# Nanobody substitutions against holo-[acyl-carrier-protein] synthase

The target was holo-[acyl-carrier-protein] synthase from Alphaproteobacteria.

Target sequence: MIIGIGTDMTVTARIEASCQRLGNRFLDRIFTSAEQSESITRGSRRMDFLASRFAAKEAVWKAINADRQAVIALNEIEILPDPSGAPKVTLYGSALNVARAKGLKNWQIDISLSDESGLALAFVVFSAP

Starting nanobody, numbered sequentially: EVQLQASGGGLVQPGGSLRLSCAASGITFSINEMSWYRQAPGKQREVVATILSTGVTIYQDSVEGRFTISRDMAKNTVYLQMNSLKPEDTAVYFCNAEVNSLRLIQYWGQGTQVTVSS

Computed backbone of the complex, before any changes:
Amino acid sequence: MIIGIGTDMTVTARIEASCQRLGNRFLDRIFTSAEQSESITRGSRRMDFLASRFAAKEAVWKAINADRQAVIALNEIEILPDPSGAPKVTLYGSALNVARAKGLKNWQIDISLSDESGLALAFVVFSAP
Amino acid sequence: EVQLQASGGGLVQPGGSLRLSCAASGITFSINEMSWYRQAPGKQREVVATILSTGVTIYQDSVEGRFTISRDMAKNTVYLQMNSLKPEDTAVYFCNAEVNSLRLIQYWGQGTQVTVSS
Repeated sequence: MIIGIGTDMTVTARIEASCQRLGNRFLDRIFTSAEQSESITRGSRRMDFLASRFAAKEAVWKAINADRQAVIALNEIEILPDPSGAPKVTLYGSALNVARAKGLKNWQIDISLSDESGLALAFVVFSAP
Repeated sequence: EVQLQASGGGLVQPGGSLRLSCAASGITFSINEMSWYRQAPGKQREVVATILSTGVTIYQDSVEGRFTISRDMAKNTVYLQMNSLKPEDTAVYFCNAEVNSLRLIQYWGQGTQVTVSS
């Protein structure tokens, strides 16, 4: 049963501008320390990685928060590669509480990421059996 | 036609408070974020506070703990509550809305003067 869906697109230049304008305050408010560390391993693709995760967090936020009423810290929505390299979503804190508040057992979040020419796209499905 | 109407500036003593408002009208695209910037005489304009569409807030170090950005979604209005004001907060304050995630279109309000002096 699909509970919610979310999609988002983010231009990499927006993320670069936010980093320049707001510095570590932006990074720490949006990205987990693990995501920030992973971004550093991407070298010249660092900003593409961050833009991809920003789009993913926004898409997850939309999928779990369909009525847009909850305030969710984006650094509580974590997207990191699993051992196969596929993106895996993990929720913490307020984000986890919003998902659990639906009262559904065995809910899951599935995500597909794509990027091209400085544009990041994320598509998210929030579901339960 | 898009308009951002900023208000609430004024003269206040150190330690005082002001609340700035910025009402947006005519926006037909979703808003990515709204921000307050300030520009002191002879200085570059700098971001003070930002609120994202998700409700996440981000503050410049010098104002964190003293300033609070908030919004009223029903009125399309963003606020900046400024407490414990210091002379170095003296500036013209501008509101900004960024819309359209592909082209990053920005709209600016007219500035409102904030003066903190004894």

All structures and binding changes below were computed from modelled interfaces, not measured.

## Trial 1: Val56Ile + Ile58Gly + Tyr59His

In the binder's CDR2, Val56 touched target Leu74, Ile58 lay against target Leu22, Arg25, Phe26 and Arg29, and Tyr59's backbone hydrogen-bonded to target Arg25. The substitutions brought a large predicted loss. No reliable complex emerged. Removing the isoleucine side chain may have emptied a hydrophobic patch, though its effect was not isolated.

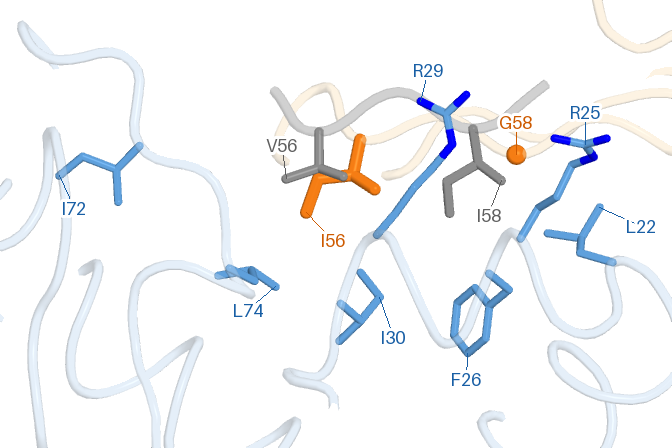
Val56Ile and Ile58Gly near target Leu22, Phe26 and Leu74, with old side chains gray, new ones orange and target residues blue. Only one of the repeated predictions is pictured each time, with dashes for its possible hydrogen bonds; only those that persist from model to model count as bonds in the text.

## Trial 2: Thr50Asp + Gly55Ala + Ile58Lys + Leu102Phe

Binder Thr50 grazed target Leu22, Gly55 had no stable partner, Ile58 occupied its helical patch, and Leu102 in CDR3 met target Leu119. The predicted loss was large, and the binder could not be placed with confidence. Putting charges beside target Leu22 was one plausible cause.

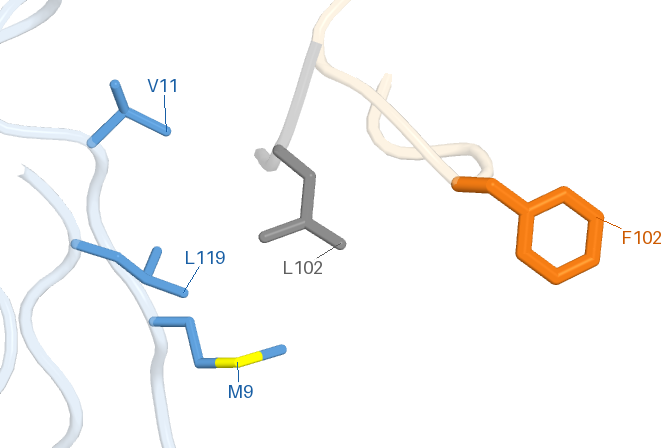
Leu102Phe, overlaid on the earlier pose, near target Met9, Val11 and Leu119.

## Trial 3: Thr57Trp

Binder Thr57 hydrogen-bonded to target Arg29 through its backbone. Tryptophan gave a predicted gain, making this the best design so far. The bond survived, and the indole also rested against the arginine, whose flat guanidinium group probably suited an aromatic partner.

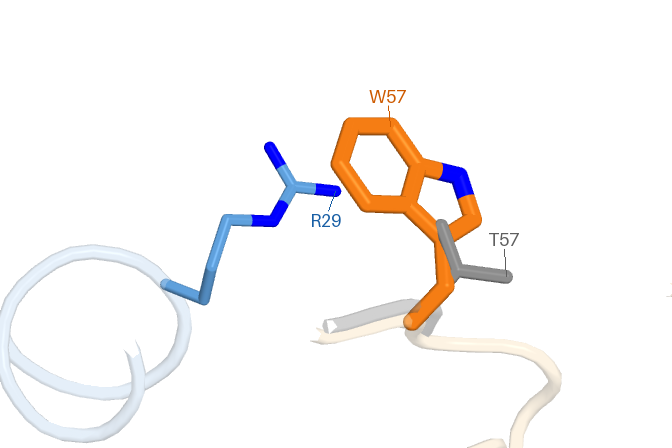
Thr57Trp beside target Arg29.

## Trial 4: Asn32Asp + Glu98Thr + Asn100Gly

Binder Asn32 leaned on target Arg14, Glu98 only brushed it in the current model, and Asn100 made no lasting contact. A large predicted loss followed. Asp32 disengaged, and the binder also lost Glu33's salt bridge and Tyr37's packing with target Arg21, plus Leu104's contact with target Ala13. The substitutions seemed to have jointly loosened the fit along that helix.

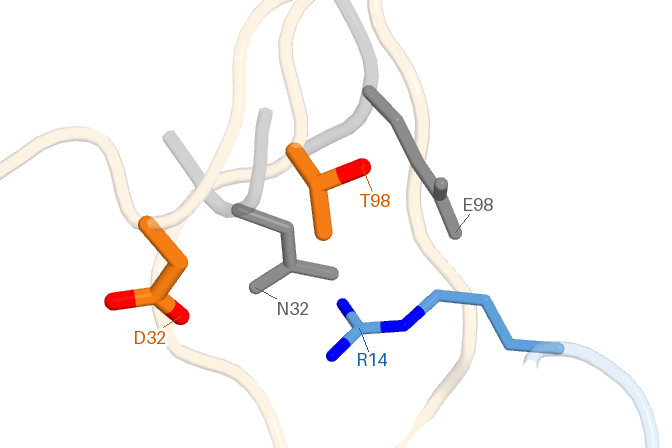
Asn32Asp and Glu98Thr with target Arg14.

## Trial 5: Gln106Glu

Gln106, in CDR3, had no consistent contact with the target. Replacing it produced a predicted loss. Glutamate found no partner either, so the contacts left the result unexplained.

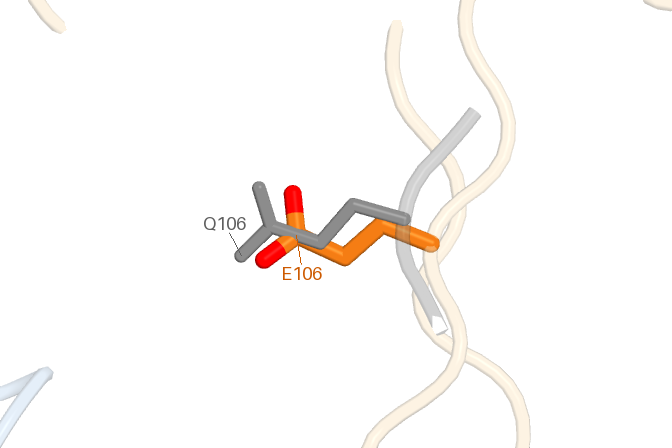
Gln106Glu, with no target residue near enough to draw.

## Trial 6: Phe29Arg

The binder's Phe29, in CDR1, did not steadily engage the target. Predicted binding was essentially unchanged, and the substitution was not kept. Arginine likewise stayed out of the interface.

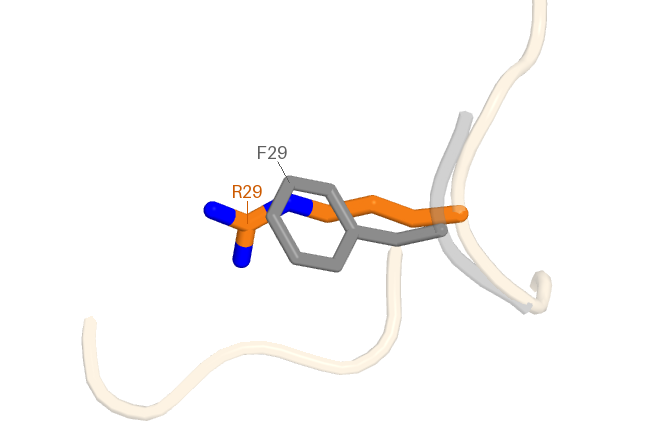
Binder Phe29Arg, with no target residue in range.

## Trial 7: Asn32Asp + Thr54Val + Tyr59Arg

Binder Asn32 touched target Arg14, Thr54 met target Trp61, and Tyr59's backbone bonded to target Arg25. Together the substitutions caused a large predicted loss. Val54 and Arg59 preserved the old contacts, while Asp32 scarcely reached its arginine. Added positive charge near target Arg25 may have hurt, but the contacts offered little explanation.

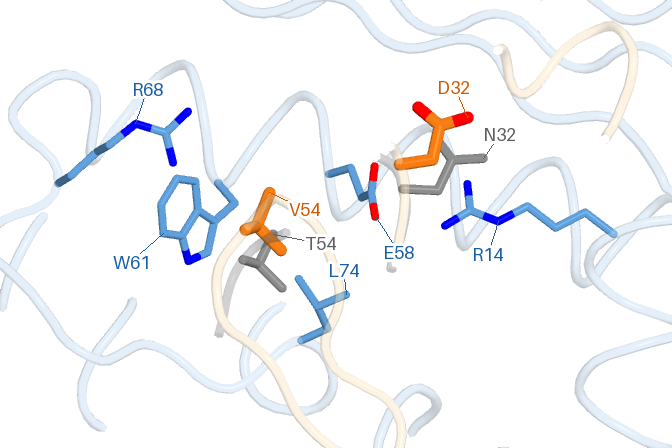
Thr54Val and Asn32Asp with target Arg14, Glu58 and Trp61.

## Trial 8: Ile58Val + Tyr59Phe + Leu104Val

Binder Ile58 and Tyr59 engaged the region around target Arg25, while Leu104 covered target Val11, Ala13 and Arg14. The outcome was a large predicted loss, with no dependable binding pose. Shortening two packed side chains may have left gaps, however conservative each change looked.

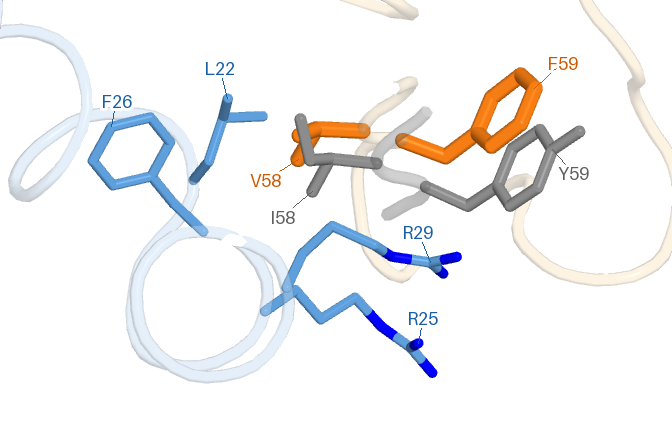
Ile58Val and Tyr59Phe with target Leu22, Arg25, Phe26 and Arg29.

## Trial 9: Asn32Asp + Thr50Val + Asn100Lys + Gln106Glu

Binder Asn32 rested on target Arg14 and Thr50 skimmed target Arg21 and Leu22; Asn100 and Gln106 lacked stable partners. The combination yielded a predicted gain, and all four substitutions joined Trp57 in the best design so far.

Asp32 now formed a salt bridge with target Arg14. Lys100 formed another with target Asp8, lay along target Met9 and hydrogen-bonded to its backbone. Val50's contacts stayed light, and Glu106 remained unpaired. The new charge pairs plausibly outweighed the packing lost by binder Tyr37, Leu102 and Leu104, though no single substitution could be credited from this trial.

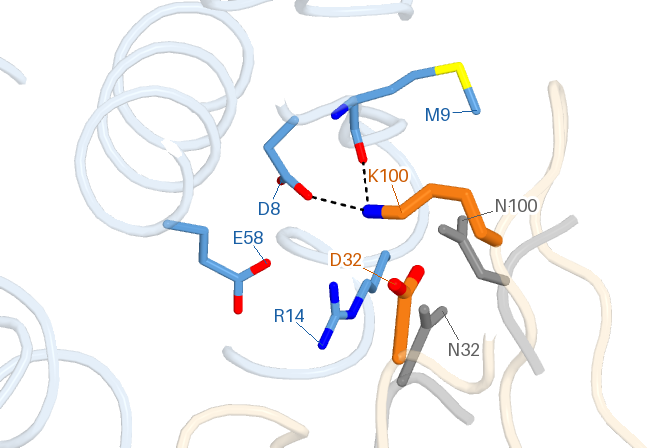
Asn32Asp and Asn100Lys with target Asp8, Met9, Arg14 and Glu58.

## Trial 10: Val50Thr

Binder Val50 lightly touched target Arg21 and Leu22. Restoring threonine led to a predicted loss, so valine stayed. Thr50 grazed only the leucine, and binder Leu102 shifted from target Met9 to Leu119. Because valine and threonine are similar in size, the site probably preferred a methyl group to a hydroxyl.

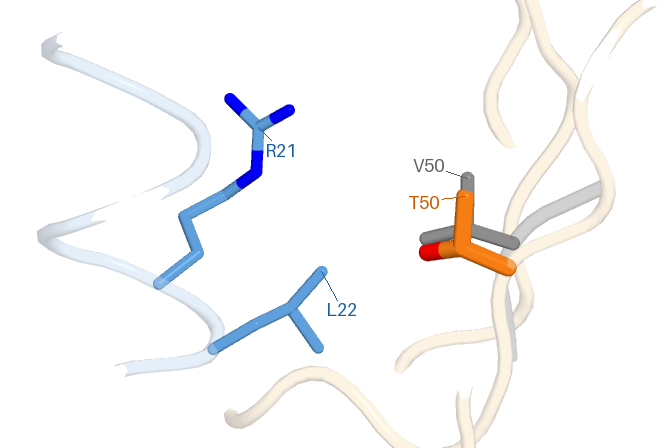
Val50Thr beside target Arg21 and Leu22.

## Trial 11: Ser35Leu + Thr54Arg + Arg103Lys

Binder Ser35 brushed target Arg21, Thr54 sat against target Trp61, and Arg103 just reached target Val11. This trial ended in a large predicted loss. Leu35 packed against target Arg21 and Arg54 formed a salt bridge with target Glu58, but Lys103 disengaged and binder Trp57 and Leu102 lost packing. Arg54 also approached target Lys62 and Arg68, whose repulsion may have outweighed the new bridge.

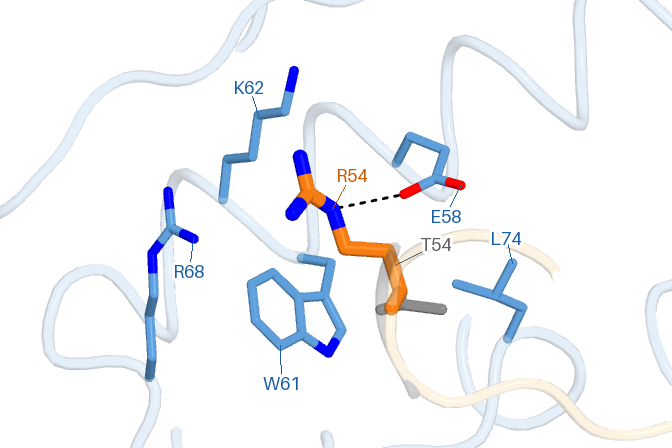
Thr54Arg among target Glu58, Trp61, Lys62 and Arg68.

## Trial 12: Leu52Pro

Leu52, in CDR2, pressed against target Phe54. Proline incurred a large predicted loss and left the complex uncertain. It probably removed hydrophobic packing and may have distorted the loop's backbone.

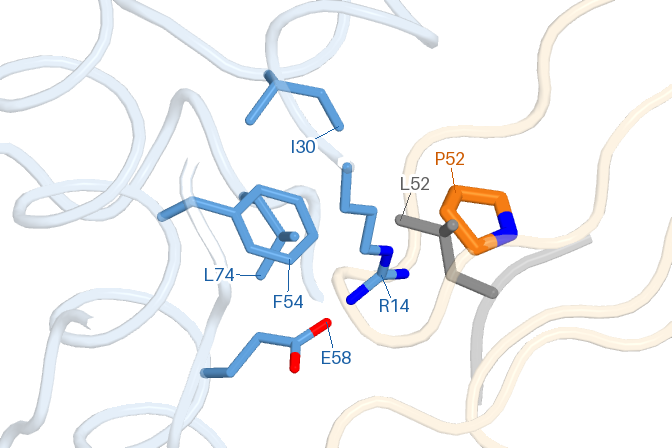
Leu52Pro, overlaid on the earlier pose, near target Ile30, Phe54 and Leu74.

## Trial 13: Phe29Arg + Trp57Thr + Leu102Glu

Binder Phe29 had no steady partner, Trp57 lay on target Arg29, and Leu102 touched target Met9. A predicted gain made this variant the best design so far. The binder's new Arg29 stayed unpaired, Thr57 kept only the backbone hydrogen bond, and Glu102 settled against target Leu119. These contacts did not explain the gain, especially as Trp57 had helped earlier.

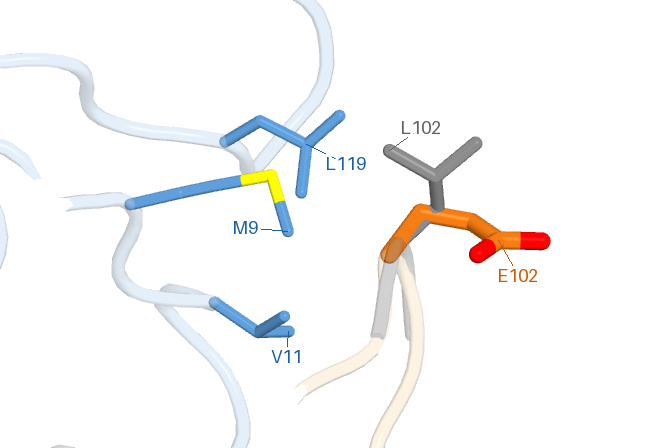
Leu102Glu with target Met9, Val11 and Leu119.

## Trial 14: Leu104Ile

Binder Leu104 rested on target Arg14. There was no clear predicted gain or loss, and leucine was retained. Isoleucine additionally reached target Ala13, while binder Glu98 traded its salt bridges with target Arg14 and Arg21 for packing against the former. These effects may have cancelled.

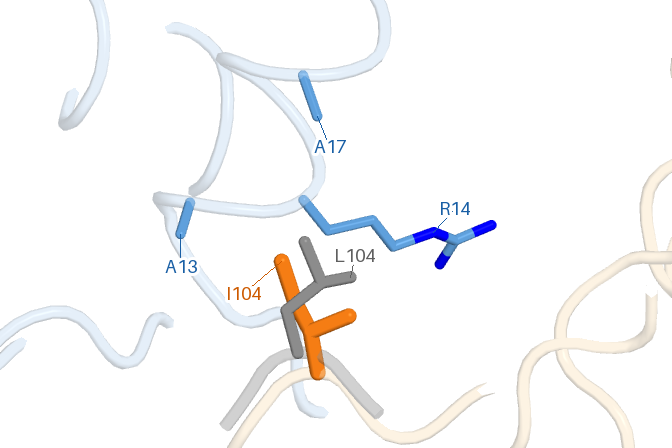
Leu104Ile near target Ala13, Arg14 and Ala17.

## Trial 15: Leu52Ser

Binder Leu52 still lay against target Phe54. With serine came a large predicted loss. It only grazed target Arg14 and Glu58, and binder Val56 lost contact with target Arg29. New hydrogen bonds, from Ser53's backbone to target Arg68 and from Thr54 to target Glu58, apparently could not replace leucine's nonpolar bulk.

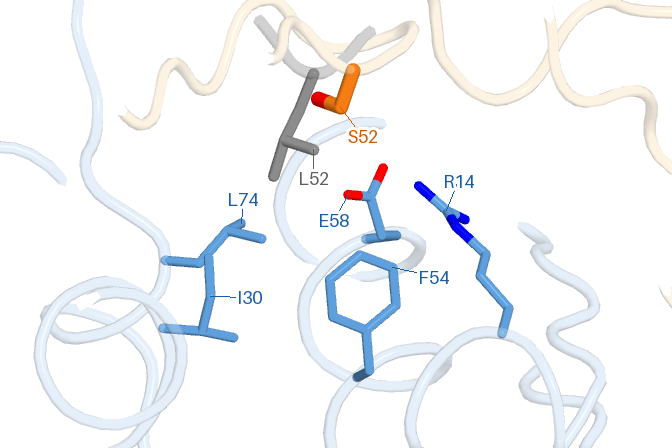
Leu52Ser with target Arg14, Phe54 and Glu58.

## Final design

The best design overall came from trial 13 and carried Phe29Arg + Asn32Asp + Thr50Val + Asn100Lys + Leu102Glu + Gln106Glu. It showed a large predicted gain over the start, with a confidently modelled interface.

Final sequence: EVQLQASGGGLVQPGGSLRLSCAASGITRSIDEMSWYRQAPGKQREVVAVILSTGVTIYQDSVEGRFTISRDMAKNTVYLQMNSLKPEDTAVYFCNAEVKSERLIEYWGQGTQVTVSS

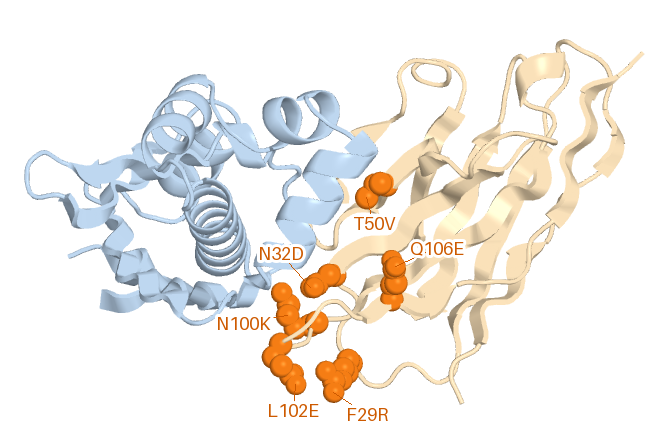
The final complex, with the target pale blue, the binder pale orange and side chains that differ from the start as orange spheres.

## What the target wanted from a binder

The predictions favored a hydrophobic CDR2: Leu52 against target Phe54, Val50 near target Leu22, and Ile58 against target Leu22 and Phe26. Single substitutions supported the first two, whereas Ile58 was changed only in combinations. The backbone at binder positions 57 and 59 hydrogen-bonded to target Arg29 and Arg25.

Around that core, they favored complementary charges. Binder Asp32, Glu33 and Glu98 paired with target Arg14, the two glutamates also with target Arg21, Asp61 with target Arg25, and Lys100 with target Asp8. Context mattered, since Asp32 formed its bridge in only one of the three combinations that introduced it.

The predictions argued against proline or serine at binder position 52. More tentatively, they disfavored shrinking or charging Ile58, and placing arginine at position 54 beside target Lys62 and Arg68.